Engineer: The target is an S9 family peptidase from a Gemmatimonadales bacterium, possibly just one domain: MPEPSVGRPNRIAHAAERLEFRYPDGPRDVEAAFVGRDGAVYLISKVRDHQPAAYRIRPDAWKRGKPVVAEAIGKLPIDSGGLGSQVTDAALSPAGDRVAVRTYLAIYLFTLTRQGTLRSLGVGCDAAGLQLQGEGISWLDDRVLVLTSESGFGAPGTIVVLDCATG

The starting design is a 75-residue minibinder: MTVKIERFKEDGKWHYNLFLLGDGDKDENGNKIYPIDDWEQEQKDGESDADSLLRALARARDILRREARRRRRRR

In silico complex, binder last:
Amino acid sequence: MPEPSVGRPNRIAHAAERLEFRYPDGPRDVEAAFVGRDGAVYLISKVRDHQPAAYRIRPDAWKRGKPVVAEAIGKLPIDSGGLGSQVTDAALSPAGDRVAVRTYLAIYLFTLTRQGTLRSLGVGCDAAGLQLQGEGISWLDDRVLVLTSESGFGAPGTIVVLDCATG
Amino acid sequence: MTVKIERFKEDGKWHYNLFLLGDGDKDENGNKIYPIDDWEQEQKDGESDADSLLRALARARDILRREARRRRRRR
């Protein structure tokens, strides 16, 4: 079932500050976004049982005041079925050259090229069972990642610090 | 390797528990759960909430670094 993205995911908080855009292939459920060093907004779809798609909105599109169409930039090799395909967040490294993409089960690492393409570096870490419903990811530095979870089910939220490159 | 941080606020100060989790330690449901070591720290007087969290995150990173070096060095 398609979910509209208007006014909810991937936007700043209230209606007076809303940016309007469409996906070229119809409505998408999107939970993950980051801004590249080039100023472009990158978006990654949340899907079940198939590869998520990545999209880009270039910085000059924001200056026009009209709805924009996000540019499809390819499918990502993330397809582990069910929870393993559900992308919840993504984060650009401080150096601006790598992206960590979180699903409920794992963290996938990518290079973000200067041309704005995402090249897979494969699965960086298993994240299964680290947090009850952890969805957030950020970089502490160019190597170490931070996973976040809000409190829920009567339990406090947790923060997980990990280094996927060292195992 | 992973450090799990749990925190709570009591009497206006954040308290942090840091747990070093082993690579293969999982409960009967497959969840990574039991620490192989742990530490406590709390927000210092006059320290902002944000700075106390950053200090806990930096400590967690130092823990990961020391354990990785311990496993590779002394050979």

How does it sit?

Analyst: Every structure and binding outcome here is computed, not measured. The binder's first strand pairs with a target strand, Val3 with target Val161 and Ile5 with target Ile159. Its helix lays Leu57, Ala60, Arg61 and Leu64 over a hydrophobic patch including target Leu140, Val144, Val146 and Val161. Arg61 and Arg65 form salt bridges with target Asp141, while a binder loop reaches target Asp126, Gly129 and Leu130.

Engineer: What do the replacements Met1Ile and Leu53Trp do?

Analyst: They are predicted to weaken binding sharply. Met1 only grazed the target strand's end, and Leu53 target Ile159. No reliable pose emerges, leaving the cause unclear.

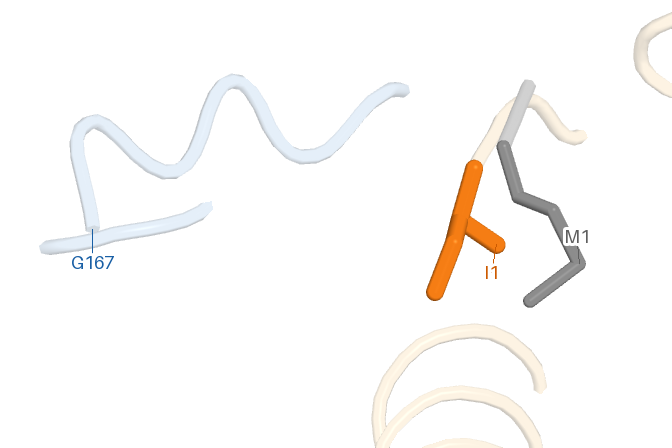
Met1Ile near target Gly167, with old side chains gray, new ones orange and target residues blue. Dashes in these pictures mark polar contacts in a single prediction; the text counts only contacts that most of the models share.

Engineer: And Val3Phe, Lys4Phe, Glu6Tyr and Leu64Tyr?

Analyst: That round scores far below the start, with no dependable placement. Four aromatics may crowd the paired strand and the spot where Leu64 met target Val161 and Leu162.

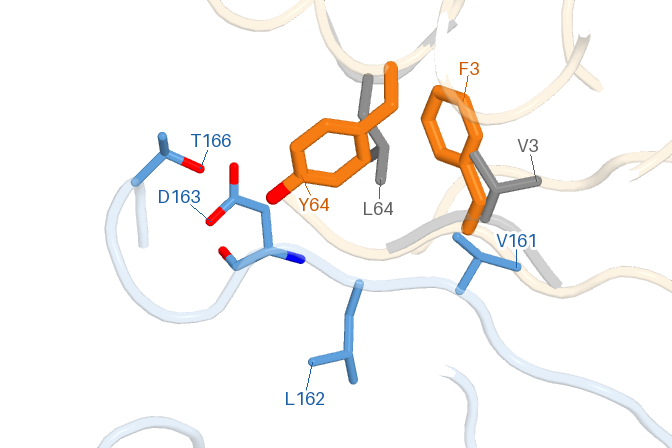
Leu64Tyr and Val3Phe, overlaid on the earlier pose, near target Val161, Leu162, Asp163 and Thr166.

Engineer: What about Lys32Tyr with Arg65Tyr?

Analyst: The pair is predicted to be neutral. Tyr65 trades the salt bridge for a hydrogen bond to target Asp141 and rests against target Arg143 and Val144. However, Tyr32 touches target Leu130 less than lysine did, and binder Arg72 nears the like-charged target Arg143. Gains and losses may cancel, and the start remains the current lead.

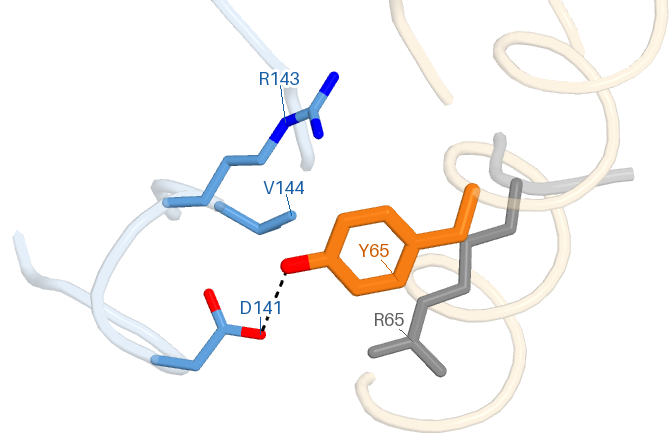
Arg65Tyr beside target Asp141, Arg143 and Val144.

Engineer: Suppose we make Ile5Tyr, Arg7Lys, Leu57Glu and Arg61Phe.

Analyst: Those are expected to hurt badly. The binder finds no convincing pose. Plausibly, glutamate suits target Leu140 and Val146 poorly, and phenylalanine cannot replace Arg61's salt bridge.

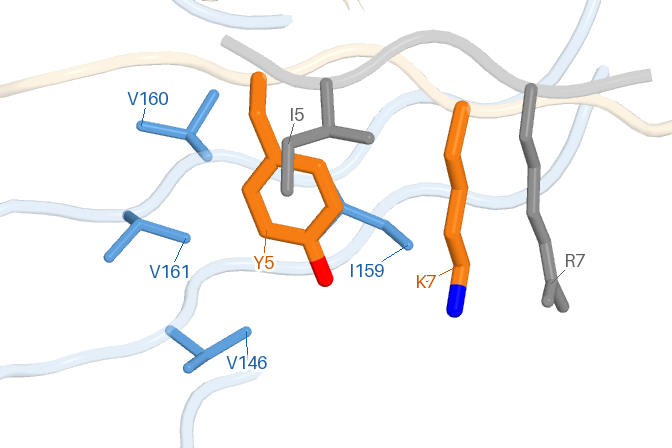
Ile5Tyr and Arg7Lys, overlaid on the earlier pose, near target Val146, Ile159, Val160 and Val161.

Engineer: How about Met1Gly with Arg65Tyr?

Analyst: This is predicted to stabilize the complex and becomes the current lead. Gly1 makes a backbone hydrogen bond with target Asp163, extending the strand pairing, and Tyr65 repeats its earlier contacts. Since Tyr65 also appeared in a neutral round, glycine may be the difference, though neither is tested alone.

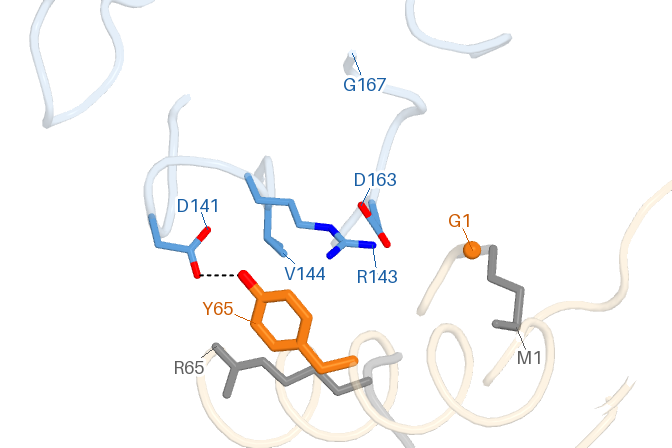
Met1Gly and Arg65Tyr with target Asp141, Arg143, Val144, Asp163 and Gly167.

Engineer: Then Thr2Ala, Val3Thr and Lys4Leu?

Analyst: They score below the current lead. Thr3 keeps the backbone pairing and Leu4 still meets target Thr158, but Ala2 only brushes target Leu162, where threonine sat firmly. Binder Lys26 also loses its salt bridge to target Asp126. Both losses may contribute.

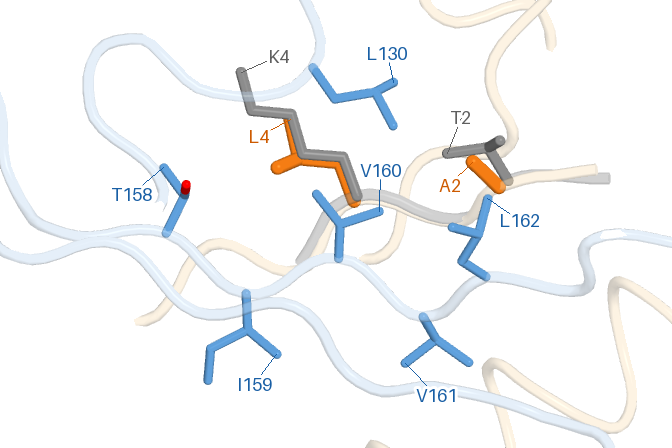
Thr2Ala and Lys4Leu near target Leu130 and the strand region from Thr158 to Leu162.

Engineer: What happens with Ile5Thr and Arg61Gly?

Analyst: A large destabilization is predicted. Thr5 keeps its backbone bond but loses side-chain contact with target Ile159, and glycine forfeits the bridge to target Asp141. The pose shifts, taking Leu57 off target Leu140 and Val146. The smaller side chains probably leave the patch underfilled.

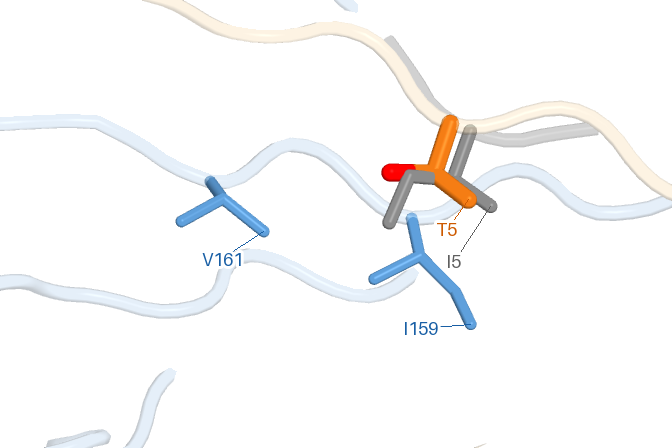
Ile5Thr beside target Ile159 and Val161.

Engineer: And Ile5Pro with Ala68Val?

Analyst: The combination is predicted to be deleterious, and the binder docks differently. Proline lacks the backbone NH used in strand pairing, which could explain the lost bond to target Ile159. Val68 makes no lasting contact.

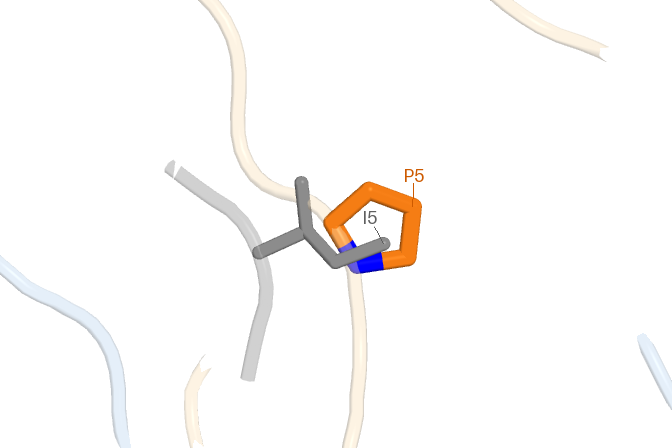
Ile5Pro, with the old binder overlaid on the new pose and no target residue close enough to draw.

Engineer: What do Thr2Ile, Leu20Phe and Lys32Tyr give?

Analyst: They are expected to help, and all enter the current lead. Ile2 spans target Leu130 and Leu162, a hydrophobic pair suited to its larger nonpolar side chain. Tyr32 now lies against target Gly129 and Leu130 and hydrogen-bonds to the backbone of target Ala128, as does Lys26. Gly1 gains a bond to target Thr166, while Phe20 stays off the interface. Tyr32 did little earlier, so its fit may depend on its neighbors.

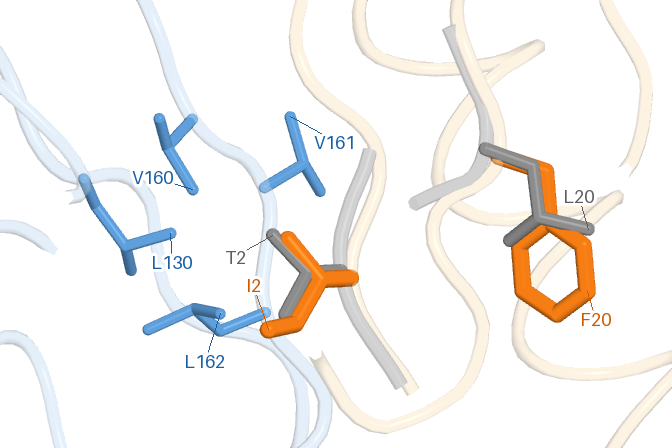
Thr2Ile and Leu20Phe, with target Leu130, Val160, Val161 and Leu162.

Engineer: How do Gly1Met, Val3Ile, His15Lys and Tyr32Lys fare?

Analyst: Far below the current lead. The strand pairing survives, but Met1 lacks the bond to target Thr166, Lys32 leaves the target, and Lys26 releases target Ala128. Lys15 has no steady contact. The loosened loop is one likely cost.

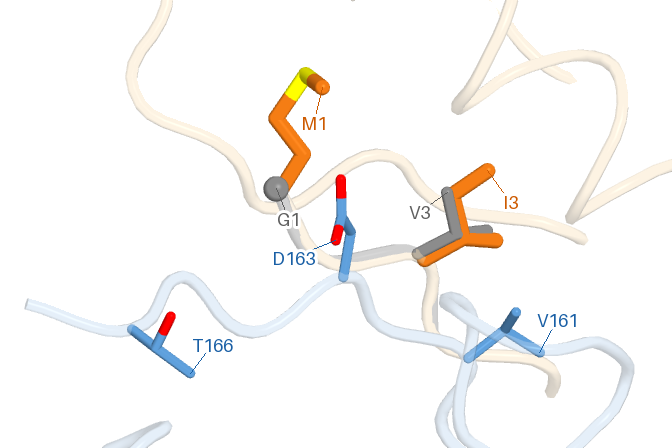
Gly1Met and Val3Ile beside target Val161, Asp163 and Thr166.

Engineer: What about Tyr32Glu and Arg61Asn?

Analyst: Predicted binding weakens. Glu32 loses the tyrosine's hold on the target loop, and the binder adopts another pose, with Asn61 hydrogen-bonding to target Tyr23 and the backbone of target Arg28. Removing two anchors may let it wander.

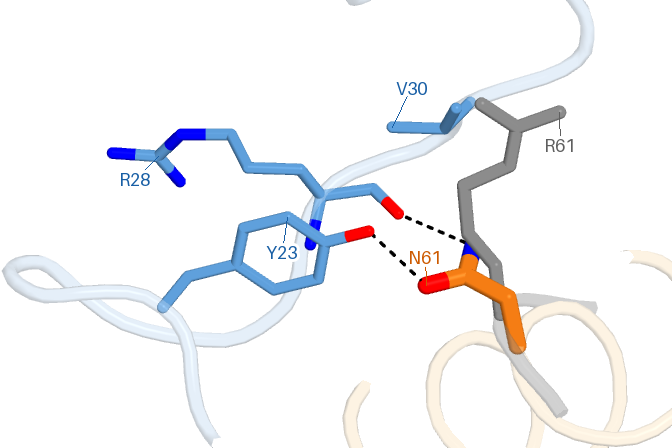
Arg61Asn near target Tyr23, Arg28 and Val30, with the old binder overlaid on the new pose.

Engineer: And Ile5Glu, Asp23Asn and Arg72Trp?

Analyst: These are predicted to be strongly deleterious, even though Trp72 removes the like-charge approach to target Arg143. Asn23 makes no steady contact. Glu5 still pairs with and touches target Ile159, but the pose shifts and Ile2 leaves target Leu162. A carboxylate in such nonpolar surroundings may be costly.

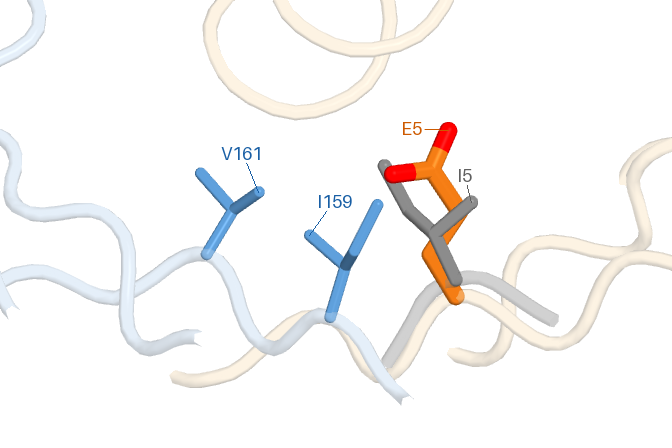
Ile5Glu beside target Ile159 and Val161.

Engineer: Suppose we take Ile2Leu, Arg61Tyr and Leu64Met.

Analyst: That should hurt greatly, according to the prediction. No trustworthy pose remains. Tyrosine cannot supply Arg61's charge to target Asp141, though the two milder replacements might also disturb the fit around target Leu162.

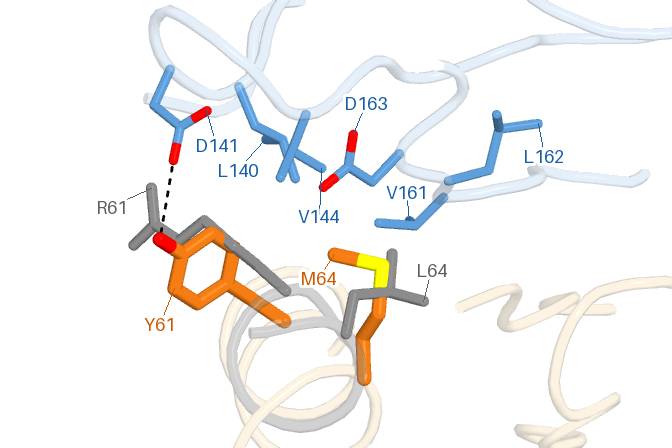
Arg61Tyr and Leu64Met near target Leu140, Asp141, Val144, Val161, Leu162 and Asp163.

Engineer: What of Ile5Val, Ala60Val, Tyr65Arg and Ala68His?

Analyst: The round scores well below the current lead, by a wide margin. Both valines preserve their positions' contacts, and His68 hydrogen-bonds to target Arg143. Arg65 bridges to target Asp141, but Arg61 loses its own bridge, the tyrosine's ring contacts vanish, and Leu57 leaves target Val146. The helix may be less well seated.

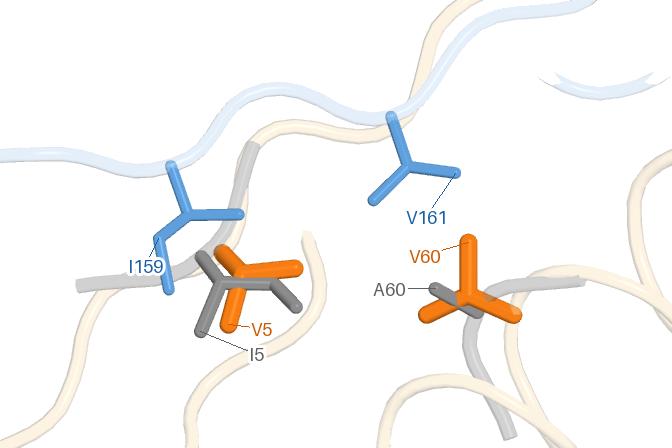
Ile5Val and Ala60Val beside target Ile159 and Val161.

Engineer: How about Leu53Phe, Arg61Lys and Leu64Phe?

Analyst: They are predicted to destabilize the complex severely. Phe53 reaches target Ile159, Lys61 keeps the salt bridge, and Phe64 exchanges target Val161 for Val144. Yet Gly1 loses its bonds to target Asp163 and Thr166. The added bulk may pry the strand's end loose.

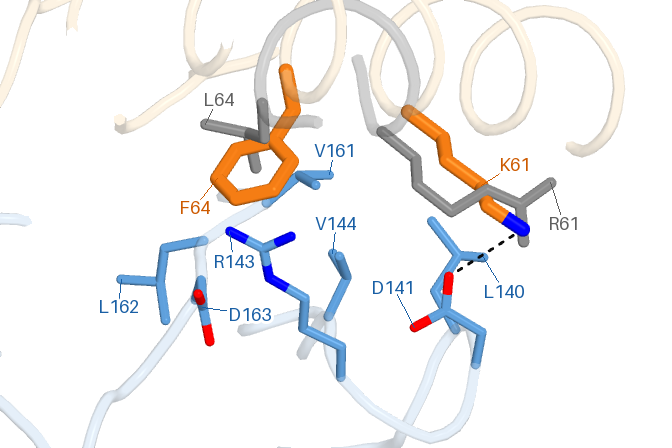
Leu64Phe and Arg61Lys with target Leu140, Asp141, Arg143, Val144, Val161, Leu162 and Asp163.

Engineer: And Lys4Met, Glu6Gln, Arg7Pro and Glu40Thr?

Analyst: This set is predicted to strengthen binding and is carried forward. Lys4 had been touching target Thr158 and bonding to the backbone of target Leu130. Met4 instead settles against target Val160, a good nonpolar match. Pro7 skims target Pro156 through Thr158, Gln6 and Thr40 make no steady contact, and Gly1's bond to target Thr166 goes. The contacts don't fully explain the gain.

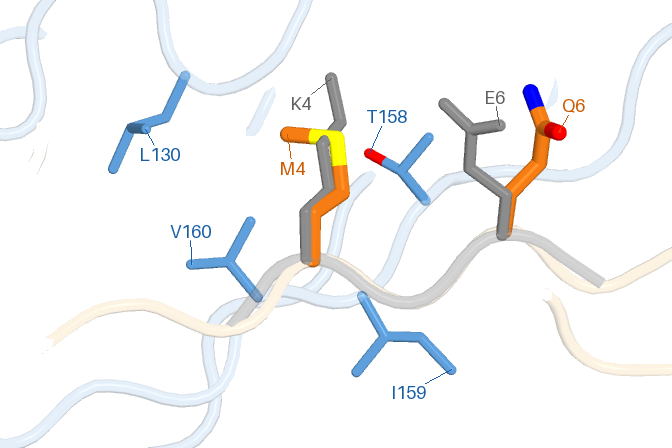
Lys4Met and Glu6Gln near target Leu130, Thr158, Ile159 and Val160.

Engineer: What about Ile5Ser, Tyr32Glu and Ala60Val?

Analyst: Those are expected to hurt severely, with no credible pose. Serine probably cannot cover target Ile159 and Val161 as isoleucine did, glutamate removes the ring from the target loop, and Val60 may crowd target Val161.

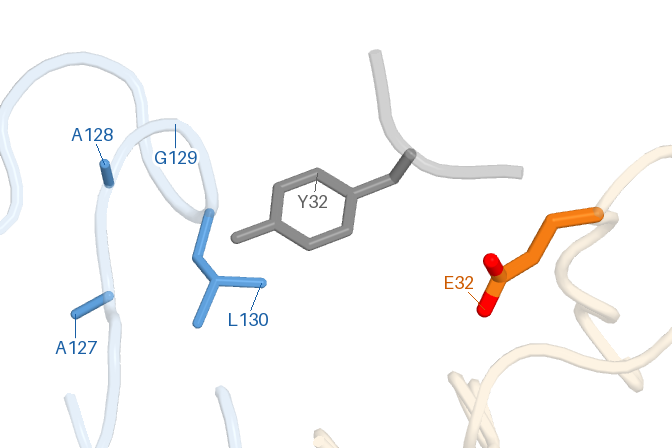
Tyr32Glu, overlaid on the earlier pose, near target Ala127, Ala128, Gly129 and Leu130.

Engineer: Which design is best overall?

Analyst: The one combining Met1Gly, Thr2Ile, Lys4Met, Glu6Gln, Arg7Pro, Leu20Phe, Lys32Tyr, Glu40Thr and Arg65Tyr. It scores far above the start, with a confidently predicted interface: GIVMIQPFKEDGKWHYNLFFLGDGDKDENGNYIYPIDDWTQEQKDGESDADSLLRALARARDILYREARRRRRRR

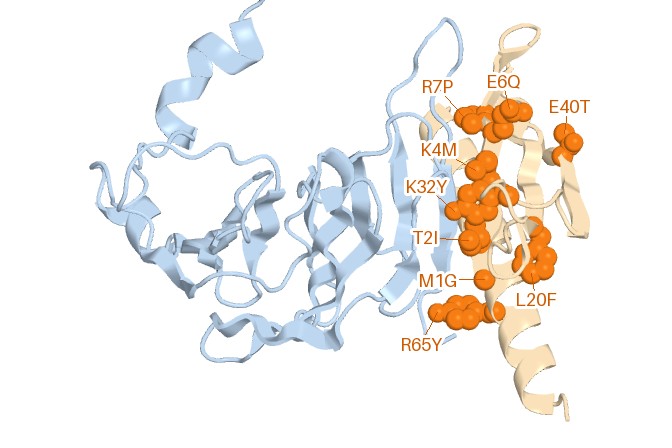
The final complex, with the target pale blue, the binder pale orange and side chains changed from the start as orange spheres.

Engineer: So what does this target want from a binder?

Analyst: The predictions favor a strand paired through binder positions 1, 3 and 5 with target Asp163, Val161 and Ile159, with glycine first and nonpolar Ile2, Met4 and Ile5 covering neighboring hydrophobic residues. On the helix, they favor aliphatic Leu57 and Leu64, small Ala60, Arg61 bridging to target Asp141, and Tyr65 beside target Arg143 and Val144. In the loop, they favor Lys26 near target Asp126 and Tyr32 against target Ala128 through Leu130.

They disfavor acids facing the hydrophobic patch, aromatics at 53 or 64, and giving up Tyr32. Every round replacing Ile5, Arg61 or Leu64 scores lower. Replacements always came in groups, so these preferences are inferences about individual positions.